Substitutions in an antibody Fv against a cysteine desulfurase

The target is cysteine desulfurase from Fructilactobacillus florum, possibly a single domain of it: MQFKTEVRLPNSPMSYRLNPEIKVFTLLDLNFTKSKRGNYELQQSLGTAPGSAKEIKLKLTISNDLTTFKMAVVDSTGLQTINIFKQPADQAVQERFNFTIRQLVLRKVLTVTKLPD

The starting Fv, numbered sequentially along each chain: VH: DVQLQESGPSLVKPSQTLSLTCSVTGDSVNIYEWSWIRKFPGNRLEYMGFVLYDGLTGYNPSLKSRISITRDTSKNQYYLDLNSVTTEDTATYYCANLLKFYWGQGTLVTVSA VL: DIVLTQSPATLSVTPGNSVSLSCRASQSVSNNFHWYQQKSHESPRLLIKYTSTLESGIPSRFSGSGSGTDFTLSINSVETEDFGMYFCQQDNYLHSTFGGGTKLEIK

In silico complex, binder last:
Amino acid sequence: MQFKTEVRLPNSPMSYRLNPEIKVFTLLDLNFTKSKRGNYELQQSLGTAPGSAKEIKLKLTISNDLTTFKMAVVDSTGLQTINIFKQPADQAVQERFNFTIRQLVLRKVLTVTKLPD
Amino acid sequence: DVQLQESGPSLVKPSQTLSLTCSVTGDSVNIYEWSWIRKFPGNRLEYMGFVLYDGLTGYNPSLKSRISITRDTSKNQYYLDLNSVTTEDTATYYCANLLKFYWGQGTLVTVSA
Amino acid sequence: DIVLTQSPATLSVTPGNSVSLSCRASQSVSNNFHWYQQKSHESPRLLIKYTSTLESGIPSRFSGSGSGTDFTLSINSVETEDFGMYFCQQDNYLHSTFGGGTKLEIK
Repeated sequence: MQFKTEVRLPNSPMSYRLNPEIKVFTLLDLNFTKSKRGNYELQQSLGTAPGSAKEIKLKLTISNDLTTFKMAVVDSTGLQTINIFKQPADQAVQERFNFTIRQLVLRKVLTVTKLPD
Repeated sequence: DVQLQESGPSLVKPSQTLSLTCSVTGDSVNIYEWSWIRKFPGNRLEYMGFVLYDGLTGYNPSLKSRISITRDTSKNQYYLDLNSVTTEDTATYYCANLLKFYWGQGTLVTVSA
Repeated sequence: DIVLTQSPATLSVTPGNSVSLSCRASQSVSNNFHWYQQKSHESPRLLIKYTSTLESGIPSRFSGSGSGTDFTLSINSVETEDFGMYFCQQDNYLHSTFGGGTKLEIK
């Protein structure tokens, strides 16, 4: 994954950007951790119990200057991207993703835009 | 001054669809997020779902896809549809905005044969 | 789901005394943690938002504290109007959840 100003996930109806009002205090309160490079990282479980081999998680990395980010849904290793929006979809995983996005939006970390049909 | 008001039937038969309306004054349903929450007999509160700006929705998985939340920006209203209800869906239903902490007055819906 | 466990379930108090209500989360949560009062046949009334911020119009005898899994609502010098149910709420990455409530009643 590369740092971008706009992220689109496979088959997702939405586009994502960082909120310009983003604050470090909010990221730390939301369980982001600071990496060696000073980036802010989050891994949020969307499926099975945390730490299992079948865990599906949202991986979100925000650059140390808060201007660019990477976001993907990944497997338990954090290395393989998973497309949660293609049919047939696991409804519970999609709902947990949607709730996670809701929280990031409400806490002014992300903004969302619906893509044209 | 923001007000949320629930409206709809107070009695629904099992297997039918429960449909409620939240009318919002003083703020726009086209911005922020707007939620439905219910309180069961015995005081247990359950978050049901939301609709967010640009049409993002999310529903509590415990409702097993029986739920739909929609909005009509021209009427400044948003709606709850709960399909295939049972007596276990008897509750007081609230519309709410959990960013601004607005709550409606609540409406009791009884599911009974 | 994040389970919120409130204790005690019932708290009997003489007006003028101070009380603390506890809410414990089944896992660590953000500061997006709130306290409500609910009287019979009324909607929830927000008291404390974001762990410790007093809502406008709420008496200063109410205060909130905590972090992680342990949160507390404190009422200094309980008044007769304070009797009723109190609920905690978390609004984290999963869907929001609520505690089972603490009933504050006159002793």

Every structure and binding outcome here comes from computation, not from experiment.

1. Do heavy-chain L52M and Y59T damage predicted binding? They do, severely. Leu52 packs against target Val105, and the longer methionine also reaches target Arg102 and Leu106. Thr59 keeps the backbone hydrogen bond to target Glu95 but trades the tyrosine's packing for another hydrogen bond. Elsewhere, hydrogen bonds to target Lys114 and Gln103 disappear, which may outweigh the gains.

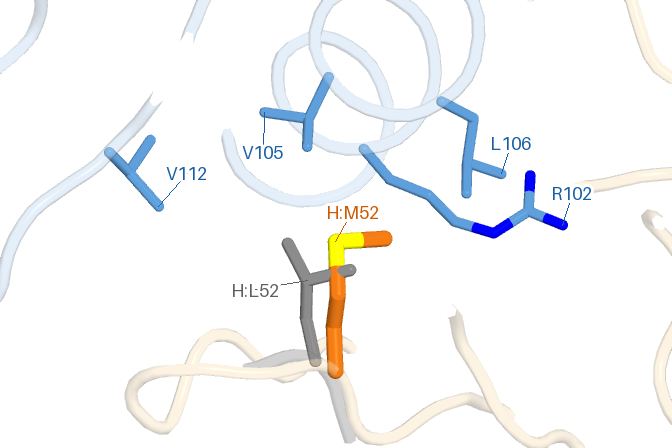
Heavy-chain L52M beside target Arg102, Val105, Leu106 and Val112, with the old side chain gray, the new one orange and the target blue. Dashes in these pictures mark polar contacts in a single prediction; only those that persist from model to model count as bonds in the text.

2. Would a mutant with heavy-chain L56F and light-chain D91K bind less well than the parent sequence? Yes, far less well in the prediction, and it cannot be reliably placed on the target. In the parent, Leu56 rests on target Met14, Asn98 and Ile101, while Asp91 forms a salt bridge with target Arg102. Lysine would set one positive charge against another, and phenylalanine may fit the leucine's site poorly.

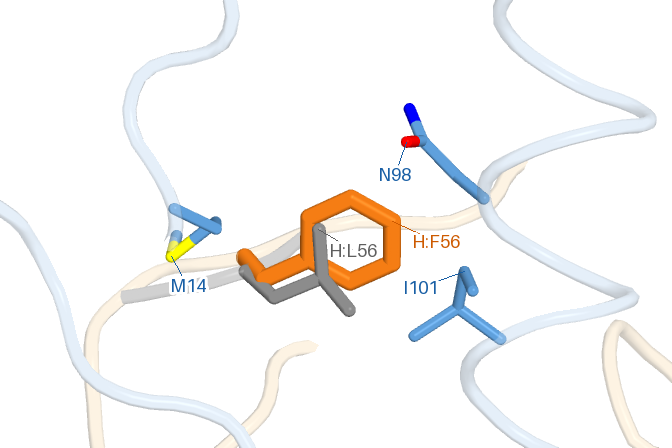
Heavy-chain L56F overlaid on the parent's pose, near target Met14, Asn98 and Ile101.

3. Are heavy-chain L98F and light-chain Y93F helpful, harmful or neutral? Neutral for predicted binding, so neither is kept. Heavy-chain position 98 only grazes target Arg102 with either side chain. Phe93 loses the tyrosine's hydrogen bond to the backbone of target Leu30 but still packs against target Leu30, Leu42, Gln44, Thr100, Gln103 and Leu104. The hydroxyl seems dispensable, though three new heavy-chain hydrogen bonds elsewhere could mask its loss.

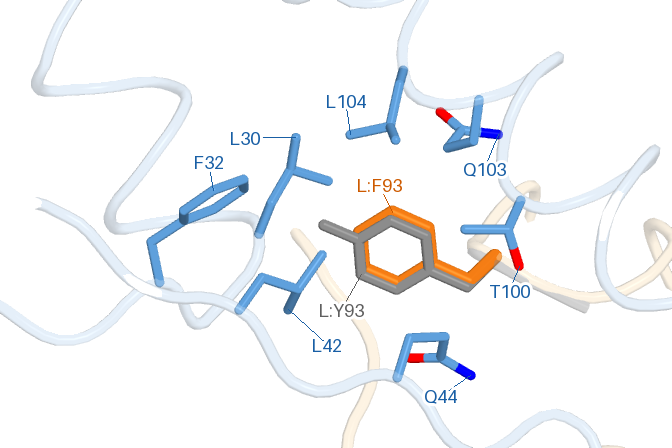
Light-chain Y93F among target Leu30, Leu42, Gln44, Thr100, Gln103 and Leu104.

4. Suppose heavy-chain F50E and light-chain Y93N are swapped in: is that an upgrade? No, a large predicted downgrade, with no dependable binding arrangement. Phe50 lies against Asn98, Phe99 and Arg102 on a target helix, and Tyr93 covers a broad, partly hydrophobic patch. Smaller, more polar side chains probably cannot replace that packing, even if glutamate could pair with the arginine.

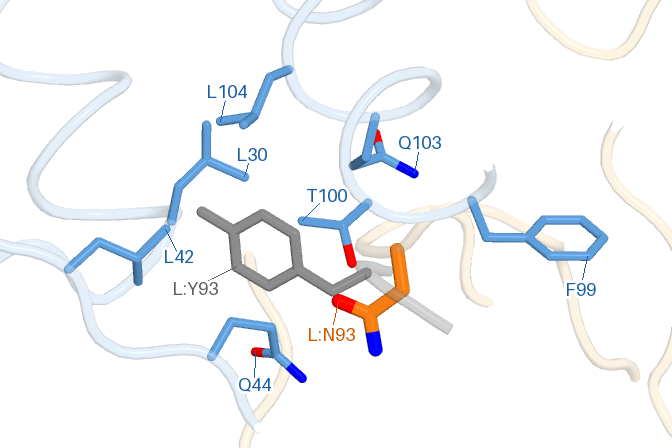
Light-chain Y93N overlaid on the parent's pose, near target Leu30, Leu42, Gln44, Thr100 and Gln103.

5. Does binding suffer with heavy-chain Y59Q and light-chain Y93D? It does, heavily, by prediction, and the Fv's position becomes uncertain. Both substitutions remove a ring, one from against target Glu95 and the other from among the target's leucines. Aspartate would also bring a charge into those oily surroundings, which is usually costly.

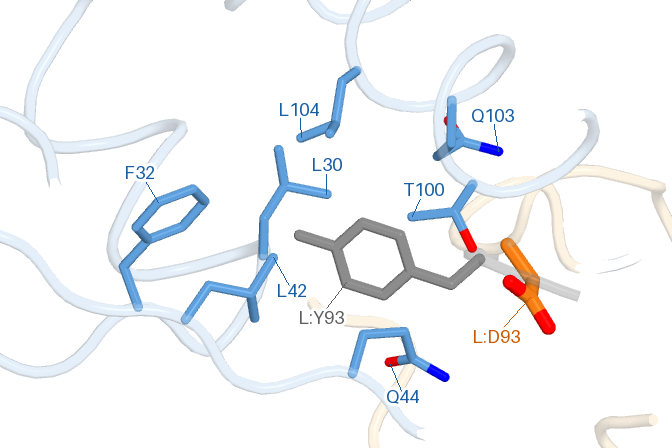
Light-chain Y93D overlaid on the parent's pose, near target Leu30, Phe32, Leu42 and Leu104.

6. Is weaker binding expected from heavy-chain Y59S with light-chain N31R? Yes, much weaker, and no trustworthy complex emerges. Asn31 packs against target Asp29 and bonds to it through the backbone. Arginine might seem a natural partner for that acid, but it is far bulkier. Serine, meanwhile, offers little of Tyr59's packing surface. Either substitution could be responsible.

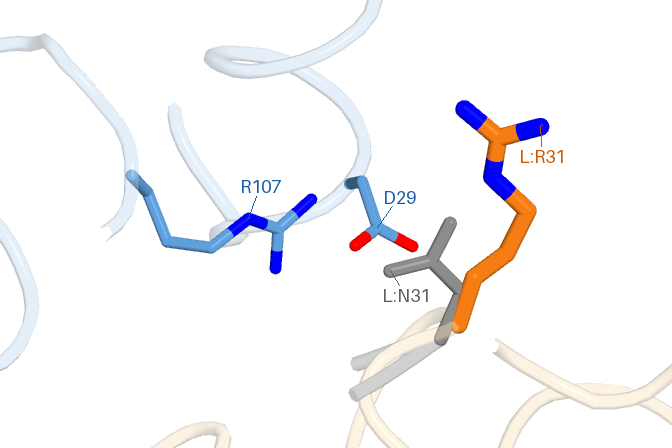
Light-chain N31R overlaid on the parent's pose, near target Asp29 and Arg107.

7. Do heavy-chain V29S and D54E help, hurt or make no difference? They help predicted binding, and this mutant becomes the parent sequence. Heavy-chain position 29 has no consistent target contact before or after. Asp54 packs against target Thr113 and bonds to the backbone of target Lys114, whereas the longer Glu54 rests on target Val112. Neighboring Tyr53 stops packing against target Val105 and Val112. These contacts do not explain the gain.

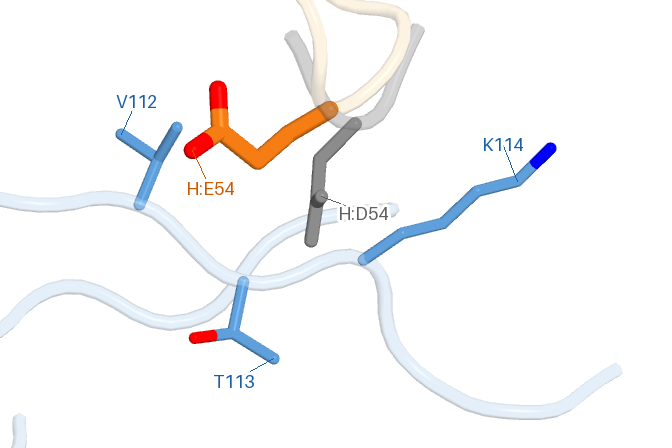
Heavy-chain D54E beside target Val112, Thr113 and Lys114.

8. Would swapping in heavy-chain F50Q and light-chain L94I be an upgrade? No, a predicted downgrade. The Fv sits differently on the target. Gln50 retains only target Arg102 of the phenylalanine's three partners. Leu94 packs against target Arg96, but Ile94 merely brushes target Arg102, Val105 and Val112. Losing the ring or moving the side chain's branch point may unseat the binder.

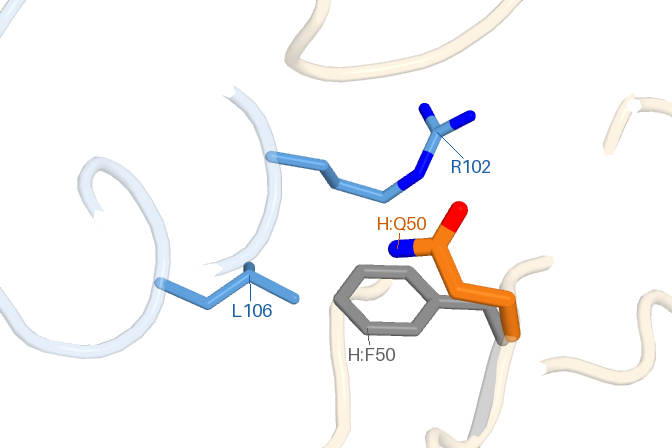
Heavy-chain F50Q near target Arg102 and Leu106, with the parent overlaid on the mutant's pose.

9. Do heavy-chain Y59F and light-chain L94F damage binding? They don't; predicted binding improves, and both join the parent sequence. Phe59 preserves the packing and backbone hydrogen bond with target Glu95, so these need no hydroxyl. Phe94 extends the leucine's contact with target Arg96 to Glu95 and Phe99, although light-chain Tyr93 lets go of target Leu30 and Leu42. Wider coverage of the helix is a plausible cause, but neither substitution is tested alone.

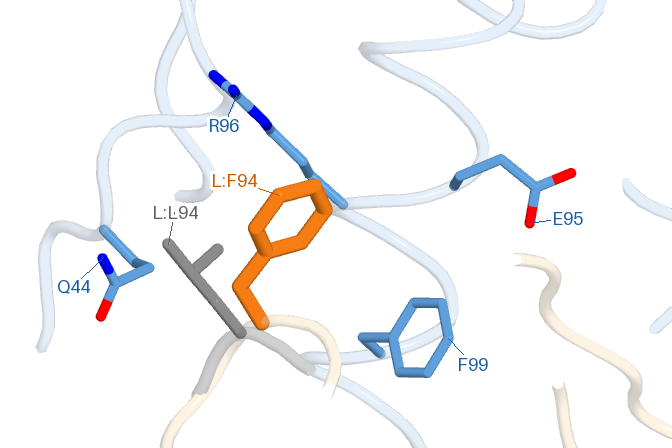
Light-chain L94F beside target Gln44, Glu95, Arg96 and Phe99.

10. Would the mutant carrying heavy-chain L52N and light-chain D91N bind less well than the parent sequence? Yes, it is expected to bind far less well, and its placement is unreliable. Asn52 would put a polar group where leucine meets target Val105. Asn91 keeps the aspartate's shape but lacks the charge for a salt bridge to target Arg102. Both losses could contribute.

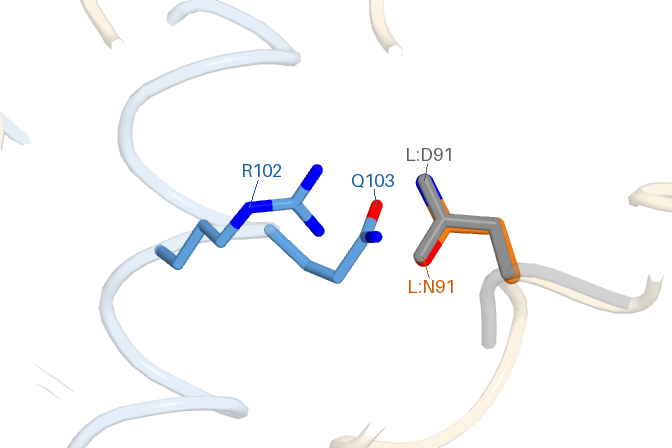
Light-chain D91N overlaid on the parent's pose, near target Arg102 and Gln103.

11. How does heavy-chain F50Q with light-chain F94E rate: helpful, harmful or neutral? Very harmful to predicted binding, leaving no credible docking arrangement. Both rings normally touch target Phe99, so the mutant strips away much of that residue's cover. Glu94 might attract target Arg96, but it could also repel target Glu95.

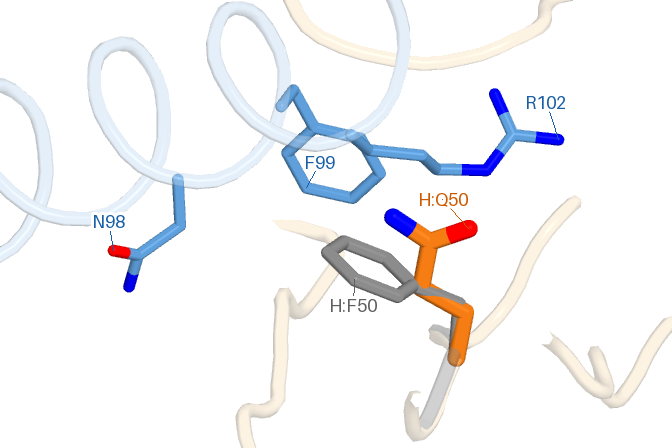
Heavy-chain F50Q overlaid on the parent's pose, near target Asn98, Phe99 and Arg102.

12. Suppose heavy-chain G58L and light-chain F94W go in: is that a step up? No, a large step down in predicted binding. Leu58 packs against target Glu95 and Phe99, which glycine only skims, but Trp94 hardly reaches the phenylalanine's three partners. Light-chain Tyr50 gains target Arg107, while heavy-chain Tyr47, Phe50 and Phe59 each lose a contact with the helix. Added bulk on both chains may wedge the helix away.

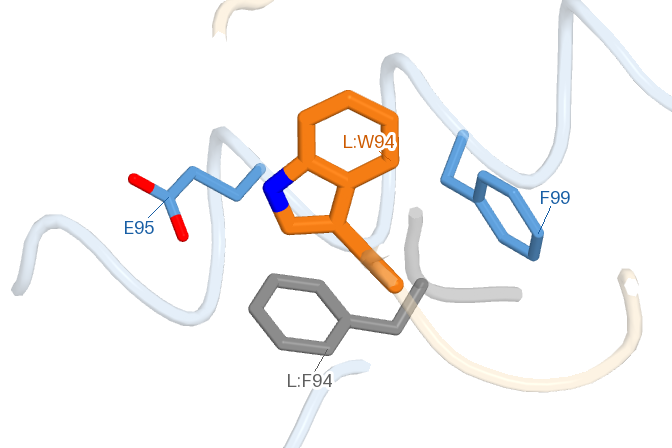
Light-chain F94W near target Glu95 and Phe99, with the parent overlaid on the mutant's pose.

13. Is binding damaged by heavy-chain F50L and light-chain D91N? It is, badly, according to the prediction, which finds no convincing complex. Leucine stays hydrophobic but lacks the flat face that Phe50 presents to target Asn98, Phe99 and Arg102. Asn91 again removes a salt bridge to that arginine, so this mutant cannot show whether leucine alone would be tolerated.

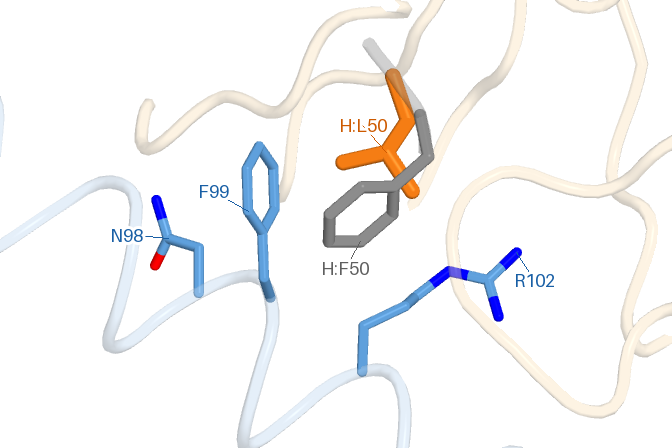
Heavy-chain F50L near target Asn98, Phe99 and Arg102.

14. Would heavy-chain G58D with light-chain Y93H bind more weakly than the parent sequence? Yes, much more weakly as modelled, with its position left in doubt. Asp58 would add bulk and a negative charge close to target Glu95. Tyr93 now packs against target Gln44 and bonds through the backbone to target Thr100, and the smaller, more polar histidine may fill that site poorly.

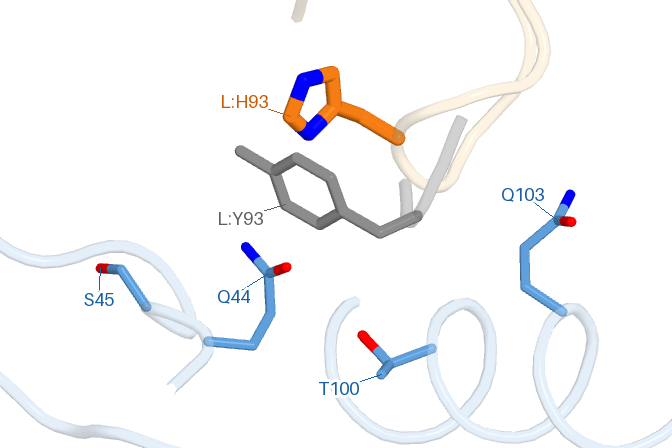
Light-chain Y93H overlaid on the parent's pose, near target Gln44, Ser45, Thr100 and Gln103.

15. Do heavy-chain L56Y and light-chain N32P help, hurt or leave binding unchanged? They hurt predicted binding greatly. Tyr56 keeps target Met14 and Asn98 but loses Ile101, and heavy-chain Glu54 comes off target Val112. Light-chain position 32 has only a glancing contact with target Gln103 either way, though proline could distort its loop. Together with L56F, this suggests that rings fit poorly at heavy-chain position 56.

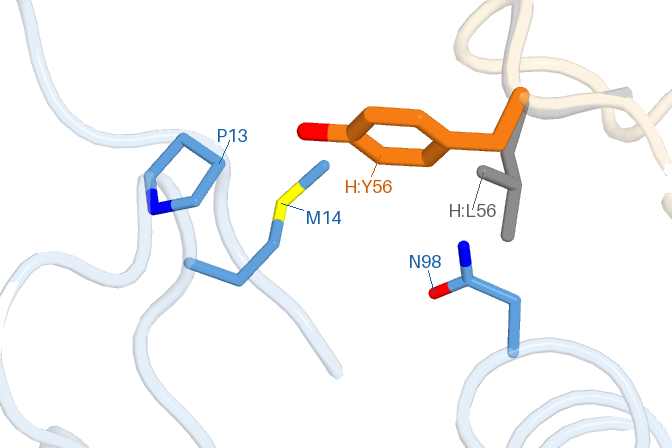
Heavy-chain L56Y near target Pro13, Met14 and Asn98, with the parent overlaid on the mutant's pose.

The best design is mutant 9, which carries heavy-chain V29S, D54E and Y59F and light-chain L94F. It has a confidently modelled interface and is predicted to bind better than the starting Fv: VH: DVQLQESGPSLVKPSQTLSLTCSVTGDSSNIYEWSWIRKFPGNRLEYMGFVLYEGLTGFNPSLKSRISITRDTSKNQYYLDLNSVTTEDTATYYCANLLKFYWGQGTLVTVSA VL: DIVLTQSPATLSVTPGNSVSLSCRASQSVSNNFHWYQQKSHESPRLLIKYTSTLESGIPSRFSGSGSGTDFTLSINSVETEDFGMYFCQQDNYFHSTFGGGTKLEIK

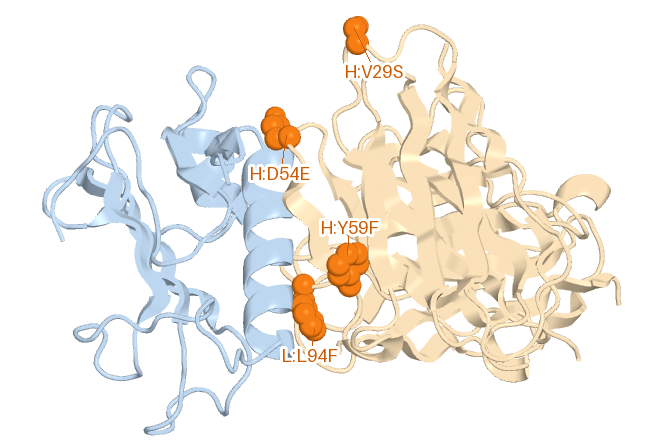
The final complex, with the target pale blue, the binder pale orange and the substituted side chains as orange spheres.

The predictions favor a binder that covers the target helix from Glu95 to Leu106, though paired substitutions make each position's preference an inference. Target Arg102 is best met by two acids, heavy-chain Glu33 and light-chain Asp91. Target Phe99 is covered by rings: heavy-chain Tyr47 and Phe50, and light-chain Phe94 and His95. Tyrosine or phenylalanine suits heavy-chain position 59, against target Glu95, and light-chain position 93, against target Gln44.

Leucine is favored at heavy-chain positions 52 and 56, facing target Val105 and Ile101, and glycine at heavy-chain 58. Glutamate at heavy-chain 54 and serine at heavy-chain 29 are favored as a pair, for unclear reasons. The predictions argue against removing the charge at light-chain 91, replacing interface rings with smaller or more polar side chains, and adding bulk at heavy-chain 56 or 58 or beyond phenylalanine at light-chain 94.